Student: Which surface does this antibody Fv cover? Its target is the omega subunit of DNA-directed RNA polymerase from Clostridia.

Target: MRQPSLDILMGKMESKYALVVAAAKRARLLTDGAETLINVTPNEANKPVSIALEEIAAGKINVESPKGGIK

Starting design: VH: DVQLQESGPSLVKPSQTLSLTCSVTGDSITSHRWSWIRKFPGNRLEYMGFVSSSGSTLYNPSLKSRISITRDTSKNQYYLDLNSVTTEDTATYYCANAGLDYWGQGTLVTVSA VL: DIVLTQSPATLSVTPGNSVSLSCRASQSIDDFLHWYQQKSHESPRLLIKYTEPYNSGIPSRFSGSGSGTDFTLSINSVETEDFGMYFCQQNYNFIATFGGGTKLEIK

A model of the two together, with the target as the first chain:
Amino acid sequence: MRQPSLDILMGKMESKYALVVAAAKRARLLTDGAETLINVTPNEANKPVSIALEEIAAGKINVESPKGGIK
Amino acid sequence: DVQLQESGPSLVKPSQTLSLTCSVTGDSITSHRWSWIRKFPGNRLEYMGFVSSSGSTLYNPSLKSRISITRDTSKNQYYLDLNSVTTEDTATYYCANAGLDYWGQGTLVTVSA
Amino acid sequence: DIVLTQSPATLSVTPGNSVSLSCRASQSIDDFLHWYQQKSHESPRLLIKYTEPYNSGIPSRFSGSGSGTDFTLSINSVETEDFGMYFCQQNYNFIATFGGGTKLEIK
Repeated sequence: MRQPSLDILMGKMESKYALVVAAAKRARLLTDGAETLINVTPNEANKPVSIALEEIAAGKINVESPKGGIK
Repeated sequence: DVQLQESGPSLVKPSQTLSLTCSVTGDSITSHRWSWIRKFPGNRLEYMGFVSSSGSTLYNPSLKSRISITRDTSKNQYYLDLNSVTTEDTATYYCANAGLDYWGQGTLVTVSA
Repeated sequence: DIVLTQSPATLSVTPGNSVSLSCRASQSIDDFLHWYQQKSHESPRLLIKYTEPYNSGIPSRFSGSGSGTDFTLSINSVETEDFGMYFCQQNYNFIATFGGGTKLEIK
């Protein structure tokens, strides 16, 4: 996945920060045993962070609000 | 509380298949990923692989052609098969959950003629 | 492969003194590094997950630190029940790897 241009940055600064936080939190859940939310075999993407990013890109991660967090 | 218990033979002859069972209580094996780990003489630990809640598997590449991890959800058990063993496969075998925070007691399997 | 190198291989300590155990990763693993204690004839016990004690049952004298490639397990005021093997473990990849271990023994 190529890095998006800075053109989206002003409206996306919070989104980029949210993406990093969401990916990190999801990666920890995957390493702790949570199942993937996409049809990807672990041997094709050996890193939980990579799978977390794929899940977010596929719209499978419902990250919301200060009180809930991921799941 | 989740509890895991290994069972199977303690002695296997070279070239045979080492087969172990992990019995899980306190949770359904379809809820998590479940792992096998072994500890060789000399205290080296090796992660062998897992089976997921969907039945998908991932194996340590060093064992890929010899290892199979399967499950029987009706018995709440999962299994290790390691083919074509040699004396170098002598180790204590552990089952564990994916987070490696719950481990079985371990079972010593000796591979000897 | 992510290789974890633990040092020293053996650490002799008088109870009451403090020690540090080292684990070095062959590449950055962020904070995906965990520490286990294993006493003779027992299964590994998770002490430190990421950089924090695993749960409230872990004595407060145990703490973890580091990120990237260099990690340390610290035991403040070692007690006699602390001797045994200590292993670091990474799960930055789904296929975990373990360090070779440090034996903590009474001097």

Tutor: It covers a helix bearing R28, T31 and D32, the following loop, and the start of the next helix. Target residues have no prefix, while H: and L: mark the binder's heavy and light chains, each numbered sequentially. Both the structures and the effects of edits on binding are computed, not measured. Each trial builds on the best design so far, the reference.

Student: Does L:F32→L disrupt association with the target?

Tutor: No, predicted association is about the same. The ring lies against A27 and T31, whereas leucine only grazes R28, so that packing seems dispensable here. The reference stays.

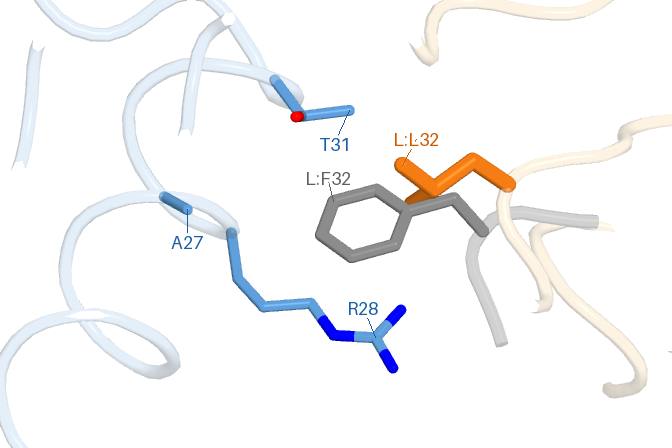
L:F32→L beside A27, R28 and T31, with the old side chain gray, the new one orange and target residues blue. The close-ups each come from a single predicted structure, whose polar contacts are dashed; the discussion ignores those that don't recur across predictions.

Student: Is the binder worse than the reference after H:S52→W?

Tutor: No, it is predicted to bind about the same. Serine hardly reaches E35. Tryptophan rests on T36, but H:R33 loses a hydrogen bond and L:F32 leaves A27, perhaps cancelling the gain. Serine stays.

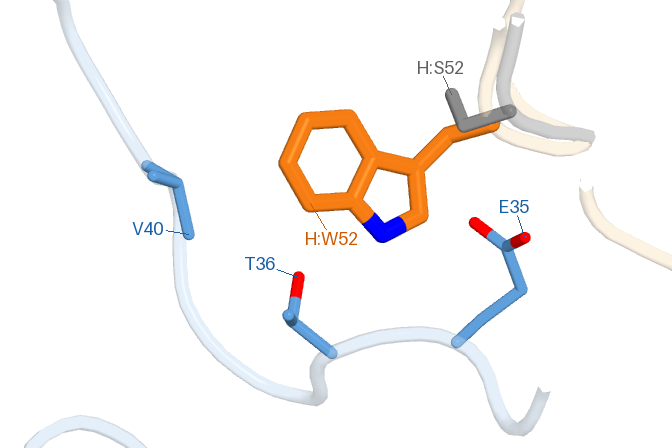
H:S52→W with target residues E35, T36 and V40.

Student: Summarise the binding consequence of L:D31→L.

Tutor: Reduced binding is predicted. Aspartate forms a salt bridge with R28, which uncharged leucine cannot replace. That loss is a plausible cause, though the variant cannot be placed reliably on the target. The edit is dropped.

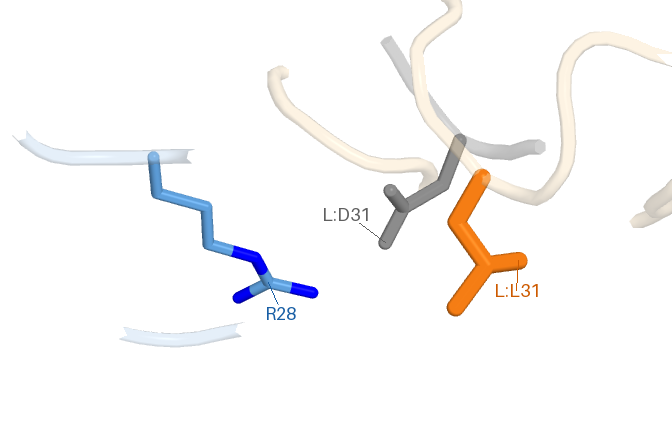
L:D31→L with target residue R28.

Student: Does H:F50→N disrupt association?

Tutor: No, predicted association is strongly promoted, and this becomes the reference. Neither side chain touches the target steadily. Elsewhere, L:N91 gains a hydrogen bond to T31 and L:I95 meets E44, while H:R33 and L:Y50 lose hydrogen bonds. Removing the bulky ring may let the interface resettle, but the contacts don't explain so large a gain.

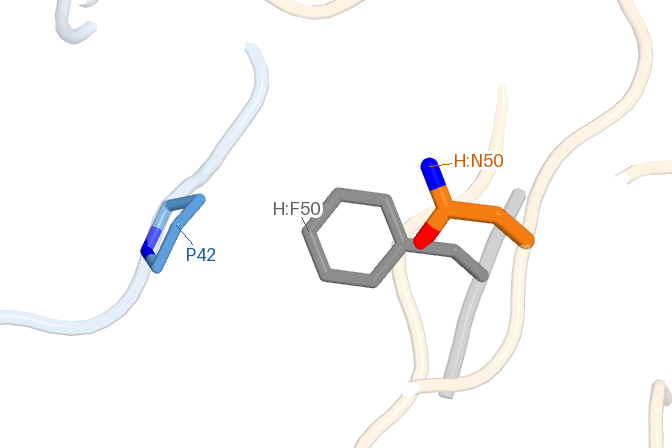
H:F50→N with target residue P42.

Student: Is the binder worse after H:R33→K?

Tutor: No, its computed binding is about the same. Both long, positive side chains lie against G33, so they seem interchangeable here. The reference keeps arginine.

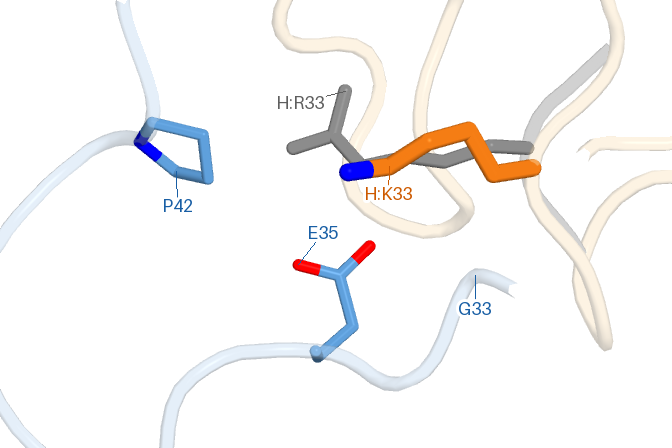
H:R33→K with target residues G33, E35 and P42.

Student: Summarise what H:S52→A does to binding.

Tutor: Essentially unaltered binding is expected. Alanine, like serine, only brushes E35. With tryptophan also tolerated, this position appears to contribute little. The reference stands.

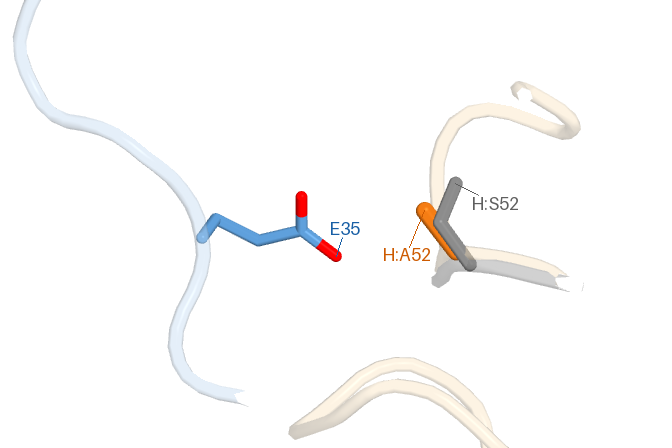
H:S52→A with target residue E35.

Student: Does H:G99→A disrupt association?

Tutor: No, modelled association is promoted, and the edit is carried forward. Glycine in this third heavy-chain binding loop scarcely reaches D32, while alanine packs against it. The added methyl may fill a small gap or steady the loop.

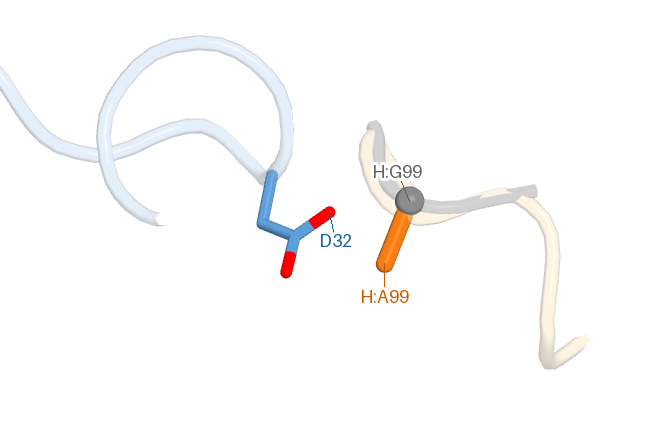
H:G99→A with target residue D32.

Student: Is the binder worse after L:N91→S?

Tutor: Yes, it is predicted to bind worse. Asparagine, in the third light-chain binding loop, hydrogen-bonds to T31 through both backbone and side chain. The shorter serine keeps only the packing. Contacts with E44 also go, and new ones with N46 apparently don't compensate. The reference is unchanged.

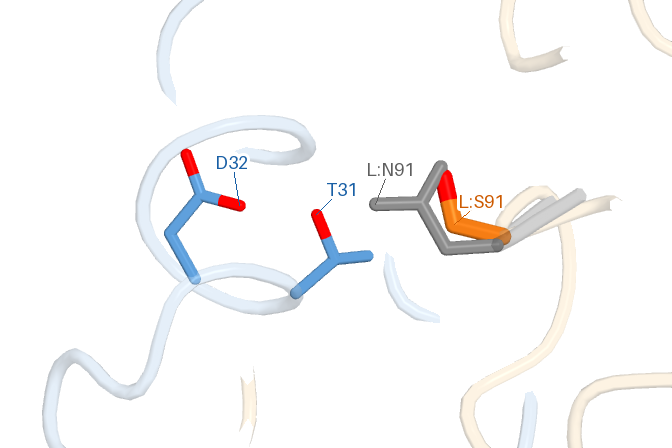
L:N91→S with target residues T31 and D32.

Student: Summarise the binding consequence of H:D101→V.

Tutor: Predicted binding is about the same. Neither residue makes lasting contact with the target, which probably explains why losing the charge matters little. The edit isn't kept.

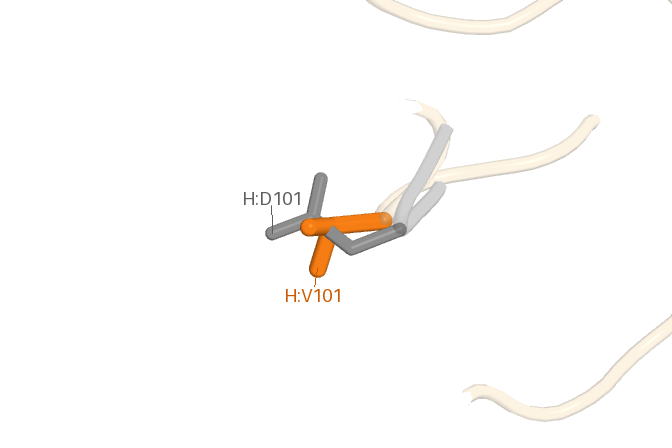
H:D101→V, with no target residue near enough to draw.

Student: Does H:A98→L + L:N91→D disrupt association?

Tutor: Yes, predicted association is severely disrupted, and both edits are dropped. In the reference, H:A98 skims T31, D32 and G33, and L:N91 bonds to T31. The variant has no dependable placement. Leucine might crowd the helix end, and aspartate might repel D32, but their effects can't be separated.

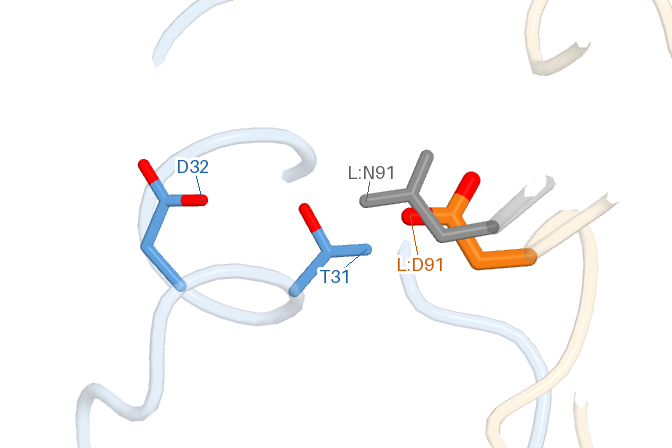
L:N91→D with target residues T31 and D32.

Student: Is the binder worse after H:A99→N?

Tutor: Yes, it is expected to bind worse, so alanine stays. Asparagine still touches D32, but H:S53 loses its backbone hydrogen bond to E35. Alanine outperforms both glycine and asparagine, suggesting a spot suited to a small nonpolar side chain.

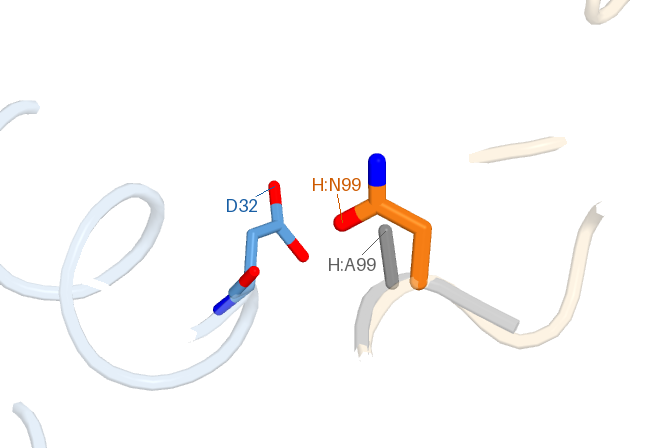
H:A99→N with target residue D32.

Student: Summarise the effect of H:S53→D + L:Y92→D.

Tutor: Greatly reduced binding is predicted, and neither edit is kept. H:S53 makes two hydrogen bonds to E35, whereas aspartate hardly touches it, possibly through charge repulsion. L:D92 replaces tyrosine's packing against K47 with a salt bridge, and L:N91 loses its backbone bond to T31. Neither edit can be blamed alone, but a new salt bridge clearly doesn't guarantee a gain.

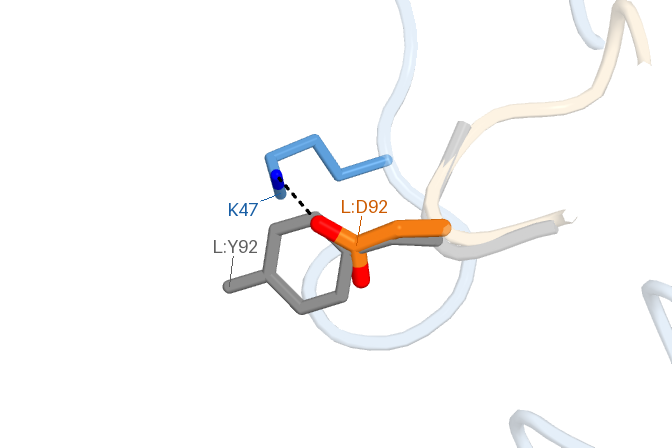
L:Y92→D with target residue K47.

Student: Does L:Y50→N + L:N91→D disrupt association?

Tutor: Yes, computed association is badly disrupted, so the reference stands. The edits remove a ring lying against R28 and an amide bonded to T31, and no trustworthy bound arrangement emerges. Both pairs containing L:D91 fare poorly, which casts suspicion on an acid near D32 without isolating it.

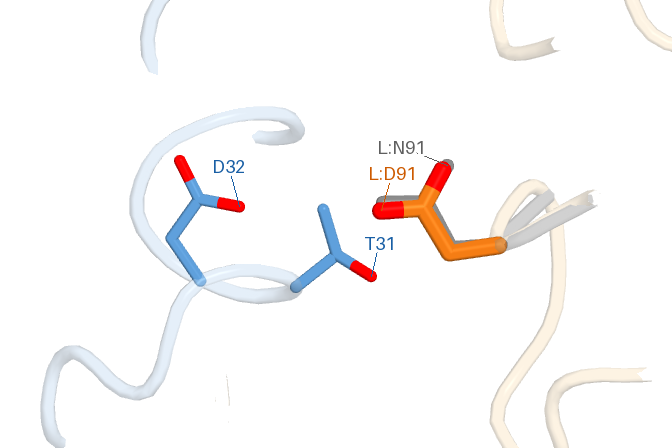
L:N91→D with target residues T31 and D32, the variant overlaid on the earlier design's pose.

Student: Is the binder worse after L:N91→S + L:A96→K?

Tutor: No, it is predicted to bind far better, and it becomes the reference. L:A96 has no steady contact, but lysine hydrogen-bonds to both the backbone and side chain of T31. L:S91 gives up asparagine's side-chain bond while keeping the backbone one, and L:F94 gains packing against T31. Since serine alone was worse on the same reference, lysine appears to drive the gain. Whether it needs the smaller serine to make room is untested.

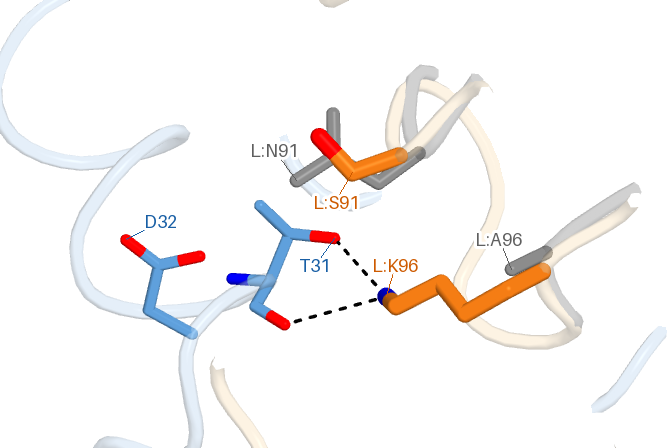
L:N91→S + L:A96→K with target residues T31 and D32.

Student: Summarise the binding consequence of L:K96→R.

Tutor: Sharply reduced binding is predicted, so lysine stays. Arginine keeps the bond to T31's backbone but loses the one to its hydroxyl. Elsewhere, some packing against T31, N43 and E44 disappears, despite gains at E35 and N46. The charge is unchanged, so the broader guanidinium group probably fits less well than lysine's compact tip.

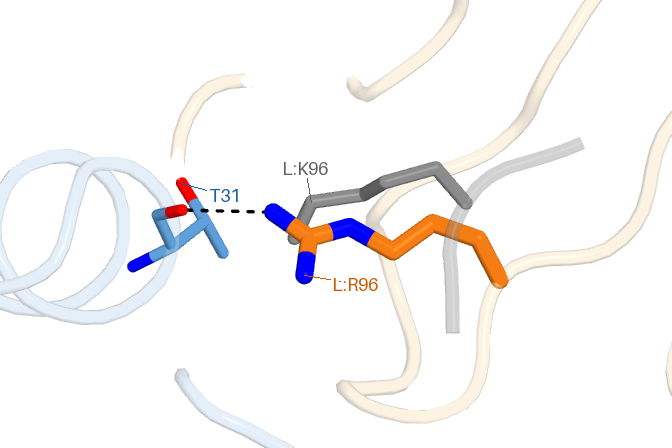
L:K96→R with target residue T31.

Student: Which design is best overall?

Tutor: The one carrying H:F50→N + H:G99→A + L:N91→S + L:A96→K. It is predicted to bind far better than the start, with a confidently modelled interface.

Final design: VH: DVQLQESGPSLVKPSQTLSLTCSVTGDSITSHRWSWIRKFPGNRLEYMGNVSSSGSTLYNPSLKSRISITRDTSKNQYYLDLNSVTTEDTATYYCANAALDYWGQGTLVTVSA VL: DIVLTQSPATLSVTPGNSVSLSCRASQSIDDFLHWYQQKSHESPRLLIKYTEPYNSGIPSRFSGSGSGTDFTLSINSVETEDFGMYFCQQSYNFIKTFGGGTKLEIK

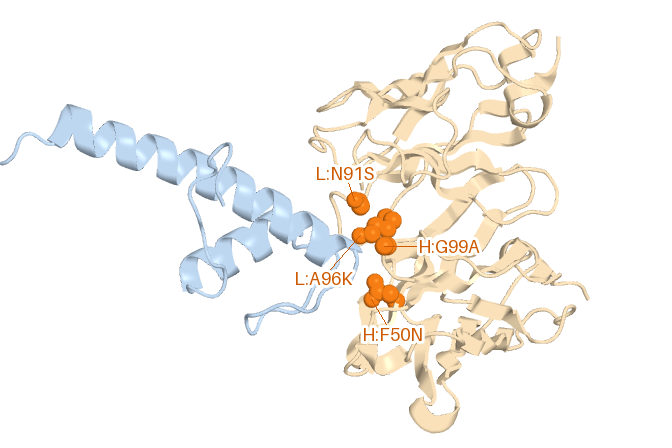
The whole final complex, with the target pale blue, the binder pale orange and side chains that differ from the start as orange spheres.

Student: What does this target want from a binder?

Tutor: The predictions favor surrounding T31 with hydrogen bonds, from L:K96 and the backbone of L:S91. Beside them, the aromatic L:F94 spans L30, T31, P48 and I51, and L:Y92 lies against K47. Charged partners flank the helix, with L:D31 pairing with R28 and L:K49 with D32. In the loop, E35 takes hydrogen bonds from H:S53 and a salt bridge from H:R33.

They also favor a small alanine at H:99 against D32, and asparagine over phenylalanine at H:50, while H:52 and H:101 look tolerant. They argue against leucine at L:31, asparagine at H:99, arginine at L:96, and serine at L:91 without the accompanying lysine. Acids facing D32 or E35 also look unfavorable, though that evidence comes only from paired edits.